A surface that mixes charged side chains, exposed backbone and greasy patches poses an awkward problem: a binder must cover the nonpolar parts while compensating each polar group for the water it loses. Here that surface belongs to an archaeal TRASH domain-containing protein, and the binder is a nanobody. All structures and binding effects below are computed, not measured.

Target: MRSITISWLGWREVDSLRVPEKGCALCEATWGDYWEDVEGQRMFFCCDICAVEFKNMIREIKDQTGWNIIDEIKMTGDYRGRDCIALRNSEKYHFFIRFGSRGQIEAFMAKIG

Starting nanobody: EVQLVESGGGLVQAGGSLRLSCAASGFTVSLYKMGWYRQAPGKQRVVVASIQFNGNTKYSNSVKGRFTISRDNAKNTVYLQMNSLKPEDTAVYYCAKKKALGVIGYSEKDLYWGQGTQVTVSS

Here is the predicted structure of the unmutated complex.
């Protein structure tokens, strides 16, 4: 069971010439070279589909919560589904998410926590 | 599974009030963004009001100050209080919840809708 935390709190300089030790922001794969700015932070993805998945998740979180900014997302699981907590200030939004083969959201289920 | 049932519409004089109800089943209303939309004859459905999971609300400019969205989490129900009604508020009103999204660039946004409830405001 993998656990990934992505934080937008505090600016962080990244070396986009090197694959991060933790790998892709969504799947942790350490191969590929796809970089994209997400919420003002340079982020590594193993491929464009993982970047699409991640951006779809961000959009859904913002749509459901009304937040303009996301501070942190904690994710546990893999391609079969992830249990997640999004954070903004002191608010938490708990959800399950699973993506399809083209990066679309296949399942989204809000949770109490 | 997911069901939304609107009620409370009717015929009302300009300046009057109505309260619409949306009874939801198959999901917990308080965990999702919920919305009211309306469709006037010959026009597209447009958003009227929304309530986010934390209770924050948003309104279209045409209804600000006159309409109030609220919810009763114990009854799993969303409301739209409509005051100072005008003839241009005449429409079928729909309660809505978002479905899963498709792929960026390929998806259509799908909503679960109720059957709608007619609101008619006479001058």
């Amino acid at each position: 069971m993998r656990s990934i935390t992505i934080s937008w709190l505090g600016w962080r300089e990244v070396d986009s010439l090197r694959v991060p030790e933790k790998g892709c922001a969504l799947c942790e794969a350490t191969w590929g070279d796809y970089w994209e700015d997400v919420e003002g932070q340079r982020m590594f993805f193993c491929c464009d589909i993982c970047a699409v998945e991640f951006k779809n998740m961000i959009r859904e979180i913002k749509d459901q919560t009304g937040w303009n900014i996301i501070d942190e997302i904690k994710m546990t699981g893999d391609y079969r589904g992830r249990d997640c907590i999004a954070l903004r200030n002191s608010e938490k939004y708990h959800f399950f998410i699973r993506f399809g083969s083209r990066g679309q959201i296949e399942a989204f289920m809000a949770k109490i926590g | 599974e997911v069901q939304l049932v609107e009620s409370g519409g009717g015929l009302v004089q300009a300046g009057g009030s109505l309260r619409l109800s949306c009874a939801a089943s198959g999901f917990t209303v308080s965990l999702y963004k919920m919305g009211w939309y309306r469709q006037a004859p010959g026009k597209q459905r447009v958003v009227v009001a929304s309530i986010q999971f934390n209770g924050n609300t948003k309104y279209s400019n045409s209804v600000k100050g006159r309409f109030t969205i609220s919810r009763d989490n114990a009854k799993n129900t969303v409301y739209l209080q409509m005051n100072s009604l005008k003839p241009e508020d005449t429409a079928v009103y729909y309660c809505a919840k978002k479905k899963a999204l498709g792929v960026i660039g390929y998806s259509e946004k799908d909503l679960y809708w109720g059957q709608g409830t007619q609101v008619t405001v006479s001058s």

Numbering is sequential along each chain, not by an antibody scheme. Each candidate makes replacements in the template, the best nanobody so far. Residues are the nanobody's unless assigned to the target.

Does changing Asn54 to Thr and Tyr106 to Trp make the binder stick better?

Prediction: No, binding is much worse. Asn54 in CDR2 hydrogen-bonds to target Glu91, while Tyr106 in CDR3 has no lasting contact. The candidate cannot be placed reliably on the target, and neither replacement can be blamed alone.

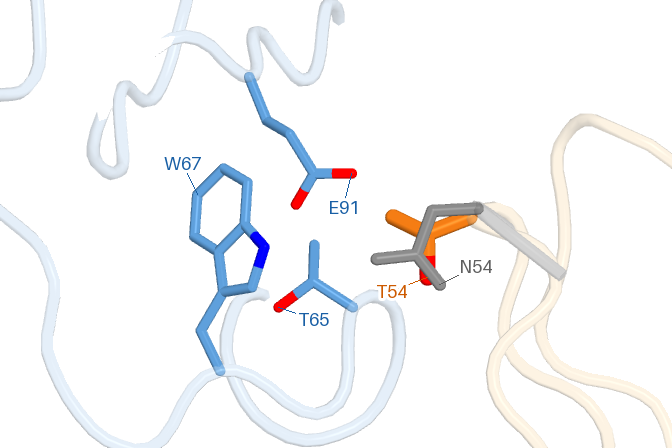
Asn54 to Thr, overlaid on the template's pose, with the old side chain gray, the new orange, and target Thr65, Trp67 and Glu91 blue. Only one of the repeated predictions is pictured each time, with dashes for its possible hydrogen bonds; the description keeps to bonds found in a majority of the models.

How would Leu31 to Asn, Lys33 to Arg and Leu101 to Met change engagement with the target?

Prediction: They weaken it greatly, leaving no dependable pose. In CDR1, Leu31 rests against target Ala110, Lys111 and Ile112, and Lys33 forms a salt bridge with target Asp63. Lost nonpolar packing or altered charge geometry could be responsible. Leu101 in CDR3 only grazes target Ile105.

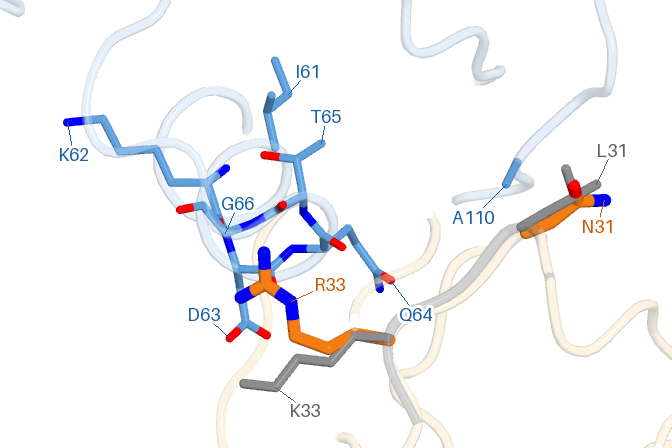
Lys33 to Arg and Leu31 to Asn, overlaid near target Asp63, Gln64 and Ala110.

Which label fits Leu101 to Asn with Gly102 to Arg: beneficial, detrimental or neutral?

Prediction: Beneficial. Where glycine only brushed the target, Arg102 forms a salt bridge with target Glu60. Asn101 skims target Glu106, and Lys98 loses its packing against target Asp63. The new charge pair plausibly helps, though it is not tested alone. Both replacements enter the template.

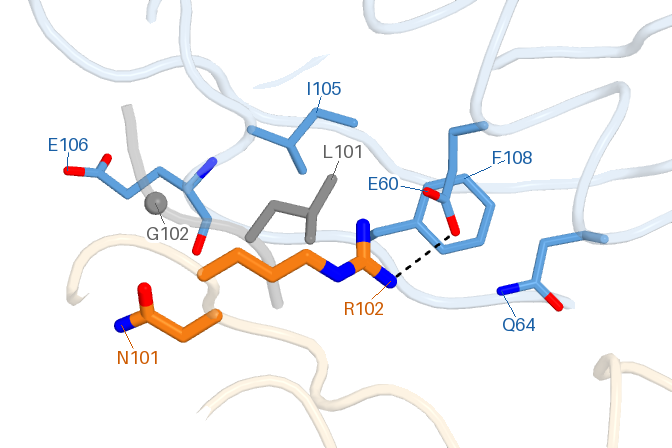
Gly102 to Arg and Leu101 to Asn, overlaid near target Glu60, Ile105 and Glu106.

Would you expect Leu31 to Tyr, Phe53 to Tyr and Ala100 to Val to loosen the binder's hold?

Prediction: Yes, it loosens, and the pose becomes uncertain. Phe53 in CDR2 lies against target Thr65, Glu91 and Tyr93, and Ala100 in CDR3 sits at the interface's fringe. All three replacements add bulk, so crowding is possible.

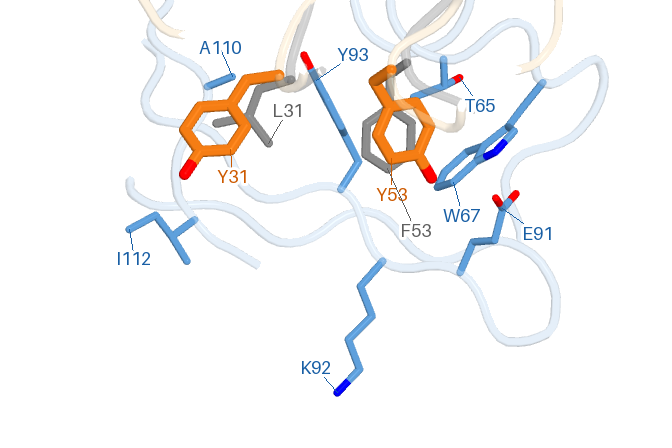
Phe53 to Tyr and Leu31 to Tyr, with target Thr65, Tyr93 and Ile112.

Does Phe53 to Val improve binding?

Prediction: No, it makes binding far worse, and no credible pose emerges. Short, branched valine probably cannot span the surface that the ring covers between target Thr65 and Tyr93.

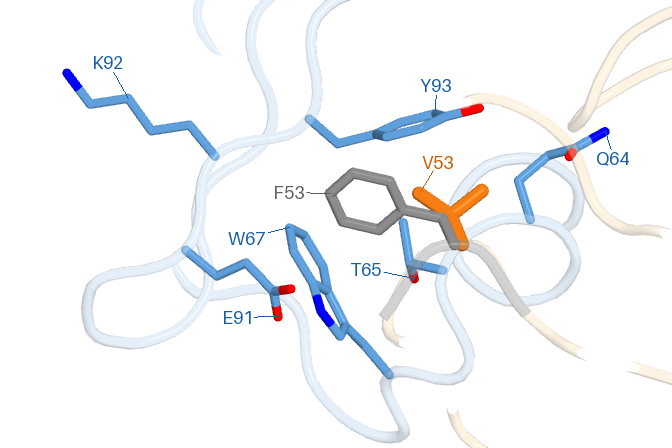
Phe53 to Val, overlaid near target Thr65, Trp67 and Tyr93.

What happens to engagement with Phe53 to Lys, Asn54 to Thr and Ala100 to Met?

Prediction: It weakens sharply. A charged chain displaces the packing ring, and the asparagine that bonds to the backbone of target Thr65 is gone. Without a trustworthy pose, the cause stays unresolved.

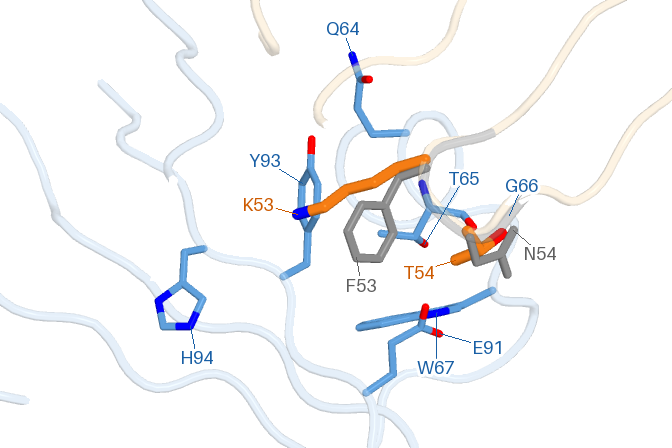
Phe53 to Lys and Asn54 to Thr, overlaid near target Thr65, Gly66 and Tyr93.

Are Tyr32 to Asn, Phe53 to His and Lys98 to Tyr together beneficial, detrimental or neutral?

Prediction: Strongly detrimental, with no settled pose. In the template, Tyr32 in CDR1 packs against target Ala110, and Lys98 in CDR3 forms salt bridges with target Glu60 and Asp63. The candidate gives up both nonpolar surface and a complementary charge, and either may matter.

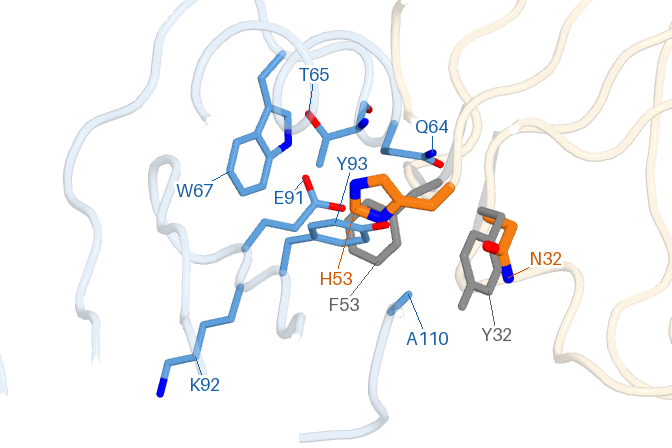
Phe53 to His and Tyr32 to Asn, overlaid near target Thr65, Tyr93 and Ala110.

Would Ala100 to Gly loosen the hold?

Prediction: No, it tightens greatly. Alanine only skirts target Glu106, Ala107 and Phe108, whereas glycine makes a backbone-to-backbone hydrogen bond with that phenylalanine. Removing the methyl may let this version of the loop approach more closely. Gln52 and Asn54 also gain bonds to the backbone of target Asp63 and Gly66, respectively. Gly100 joins the template.

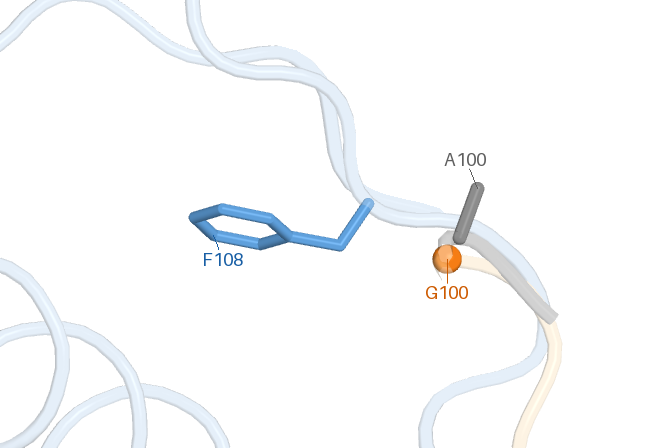
Ala100 to Gly, beside target Phe108.

Does Tyr32 to Ile make the nanobody stick better?

Prediction: No, binding is much worse, and its placement is unclear. Tyr32 lies against target Phe108 and Ala110 and hydrogen-bonds to the latter's backbone. Isoleucine lacks both ring and hydroxyl, suggesting that greasiness alone is insufficient.

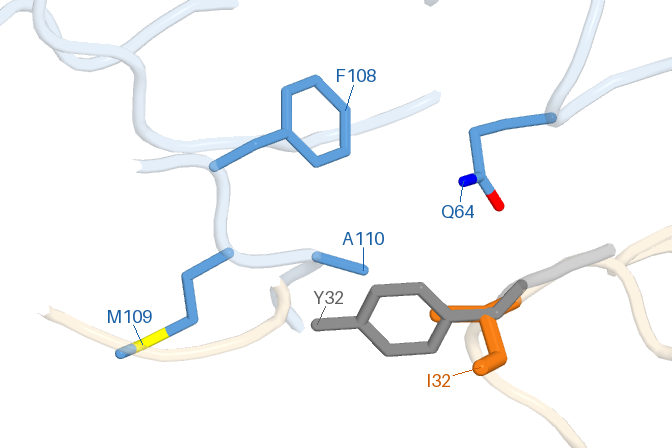
Tyr32 to Ile, with target Phe108, Met109 and Ala110.

How would Tyr32 to Arg, Asn101 to Asp and Arg102 to Tyr affect engagement?

Prediction: They weaken it severely, and no reliable complex results. The Tyr32 ring and the Arg102 salt bridge disappear, while Asp101 could bring negative charge near target Glu106. Any of these might contribute.

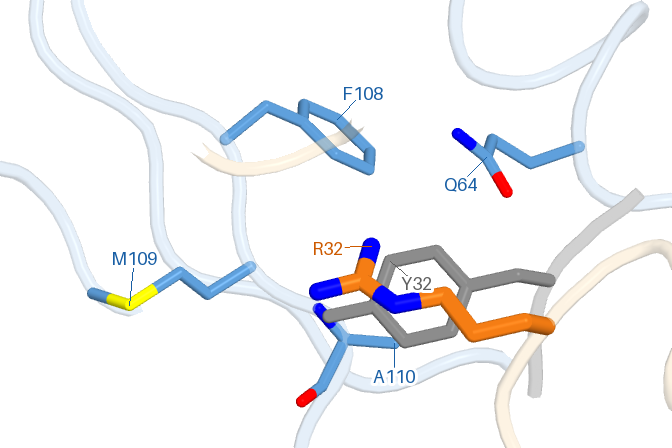
Tyr32 to Arg, with target Gln64, Phe108 and Ala110.

Is Lys33 to Gln beneficial, detrimental or neutral?

Prediction: Highly detrimental. Lys33 runs along target Asp63 and Gln64, pairing with the aspartate. Glutamine is polar but uncharged, so losing the salt bridge is the likely cause, although no firm pose confirms it.

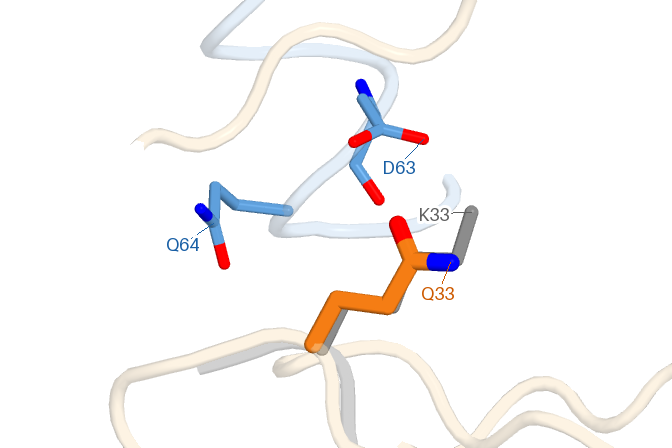
Lys33 to Gln, overlaid near target Asp63 and Gln64.

Would you expect Tyr32 to Leu, Asn101 to Lys and Val103 to Glu to loosen the hold?

Prediction: Yes, drastically, leaving the pose undetermined. Asn101 makes only glancing contact and Val103 has no stable partner. Suspicion falls on losing Tyr32, as with isoleucine, but the new CDR3 charges cannot be excluded.

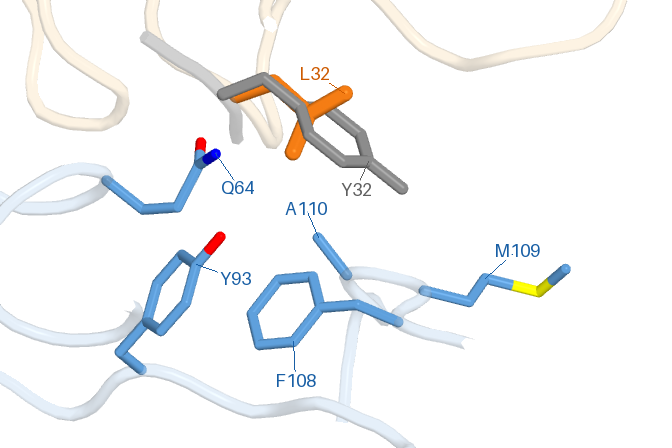
Tyr32 to Leu, with target Tyr93, Phe108 and Ala110.

Do Gln52 to Asn, Asn56 to Met and Arg102 to Tyr improve binding?

Prediction: No, they make it far worse. Gln52 spans target Asp63 through Gly66, but the shorter Asn52 reaches only target Thr65. Met56 loses asparagine's bond to the backbone of target Gly66, and Asn54 loses backbone bonds too. Tyr102 trades the salt bridge for hydrogen bonds and packing with target Glu60 and Ile105, apparently too little to offset the disturbed CDR2.

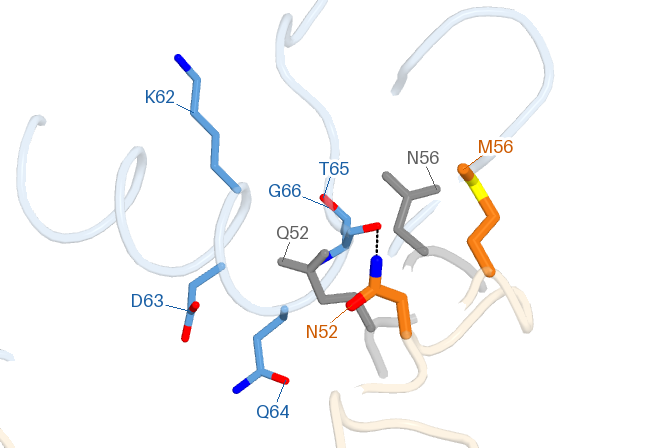
Gln52 to Asn and Asn56 to Met, with target Asp63, Thr65 and Gly66.

How would Phe53 to Leu change engagement?

Prediction: It weakens greatly. Leucine keeps the backbone bond to target Gln64 and still touches target Thr65 and Tyr93, so its own contacts do not explain the drop. However, Lys33 and Gln52 lose packing against target Gln64, and Asn54 against target Trp67. The ring may help seat its neighbours.

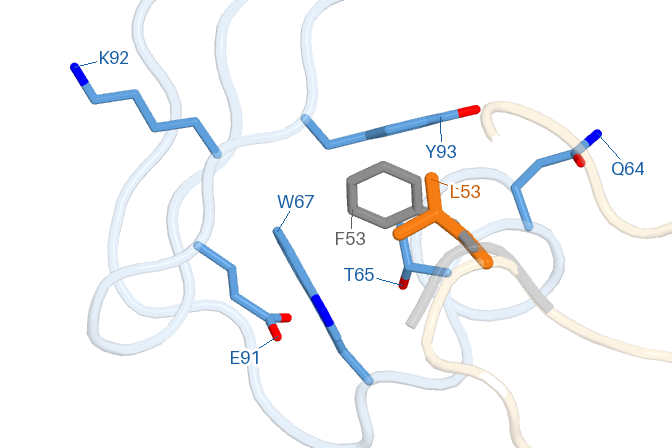
Phe53 to Leu, with target Gln64, Thr65 and Tyr93.

Which label suits Gly100 to Ala, Asn101 to Tyr and Leu111 to Tyr: beneficial, detrimental or neutral?

Prediction: Beneficial. Ala100 gives up the bond to the backbone of target Phe108, but Tyr101 supplies one and nestles against target Glu60, Ile105 and Phe108, where asparagine made little contact. Tyr111 has no persistent partner. Tyr101 plausibly drives the gain, though no candidate isolates it. All three replacements enter the template.

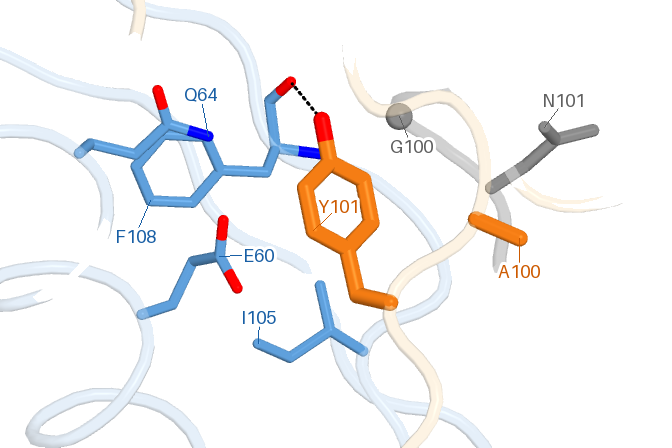
Asn101 to Tyr and Gly100 to Ala, overlaid near target Glu60, Ile105 and Phe108.

Would Gln52 to Leu loosen the hold?

Prediction: Yes, greatly. Leucine cannot reproduce glutamine's hydrogen bond to the backbone of target Asp63 and touches only target Thr65. Phe53 and Asn54 also lose backbone bonds. New contacts, including Asn54 with target Glu91, apparently do not compensate.

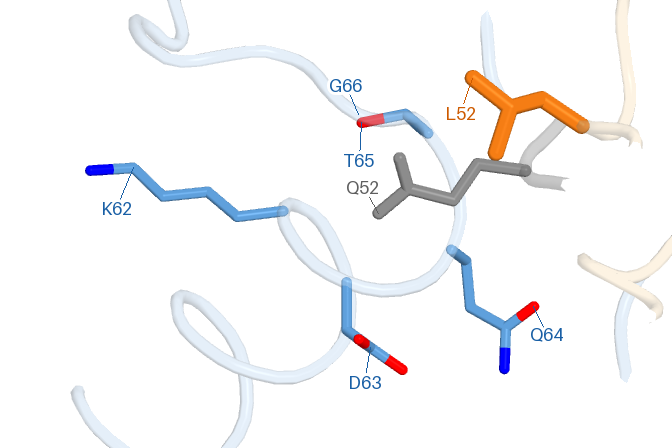
Gln52 to Leu, with target Asp63, Gln64 and Thr65.

Does Asn54 to Asp make the binder stick better?

Prediction: No, binding is much worse. Aspartate keeps the packing and the main-chain bond to target Thr65, but loses the side-chain bonds to the backbone of target Thr65 and Gly66. The likely reason is that a carboxylate cannot donate hydrogen bonds as an amide does. Asn56 also loses its bond to target Gly66.

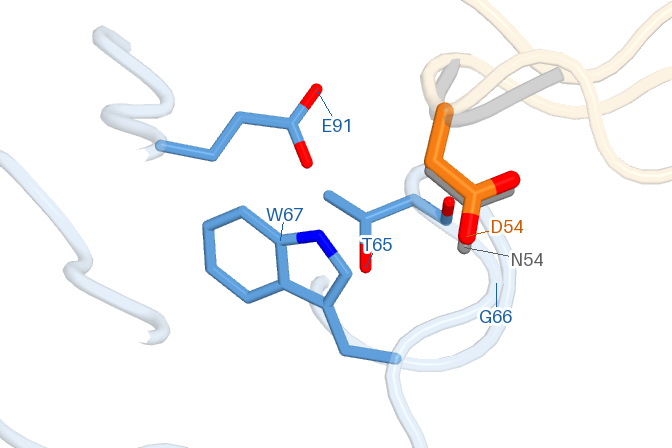
Asn54 to Asp, with target Thr65, Gly66 and Trp67.

The best design overall carries Leu101 to Tyr, Gly102 to Arg and Leu111 to Tyr relative to the start. It is predicted to bind far better, with a confidently modelled interface.

Final nanobody: EVQLVESGGGLVQAGGSLRLSCAASGFTVSLYKMGWYRQAPGKQRVVVASIQFNGNTKYSNSVKGRFTISRDNAKNTVYLQMNSLKPEDTAVYYCAKKKAYRVIGYSEKDYYWGQGTQVTVSS

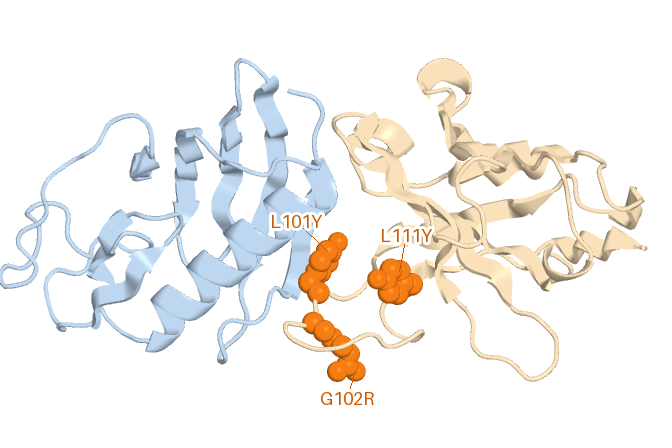
The final complex, with the target pale blue, the binder pale orange and side chains that differ from the start as orange spheres.

The predictions favor a binder that meets the target's acidic helix with positive charge: Lys33 against target Asp63, and Lys98 against target Glu60 and Asp63. Arg102 arrives in an improved candidate, though its salt bridge is not among the final model's steady contacts. Exposed target backbone from Asp63 to Gly66 suits the amides of Gln52, Asn54 and Asn56.

Around these polar contacts, the models favor Phe53 against target Thr65 and Tyr93, Leu31 and Tyr32 beside target Ala110, and Tyr101 against target Ile105 and Phe108. A hydrogen bond to the backbone of target Phe108 accompanies improvement, whether from Gly100 or Tyr101. The predictions argue against removing the rings at binder positions 32 and 53, neutralizing Lys33, or exchanging the CDR2 amides for side chains that cannot donate hydrogen bonds.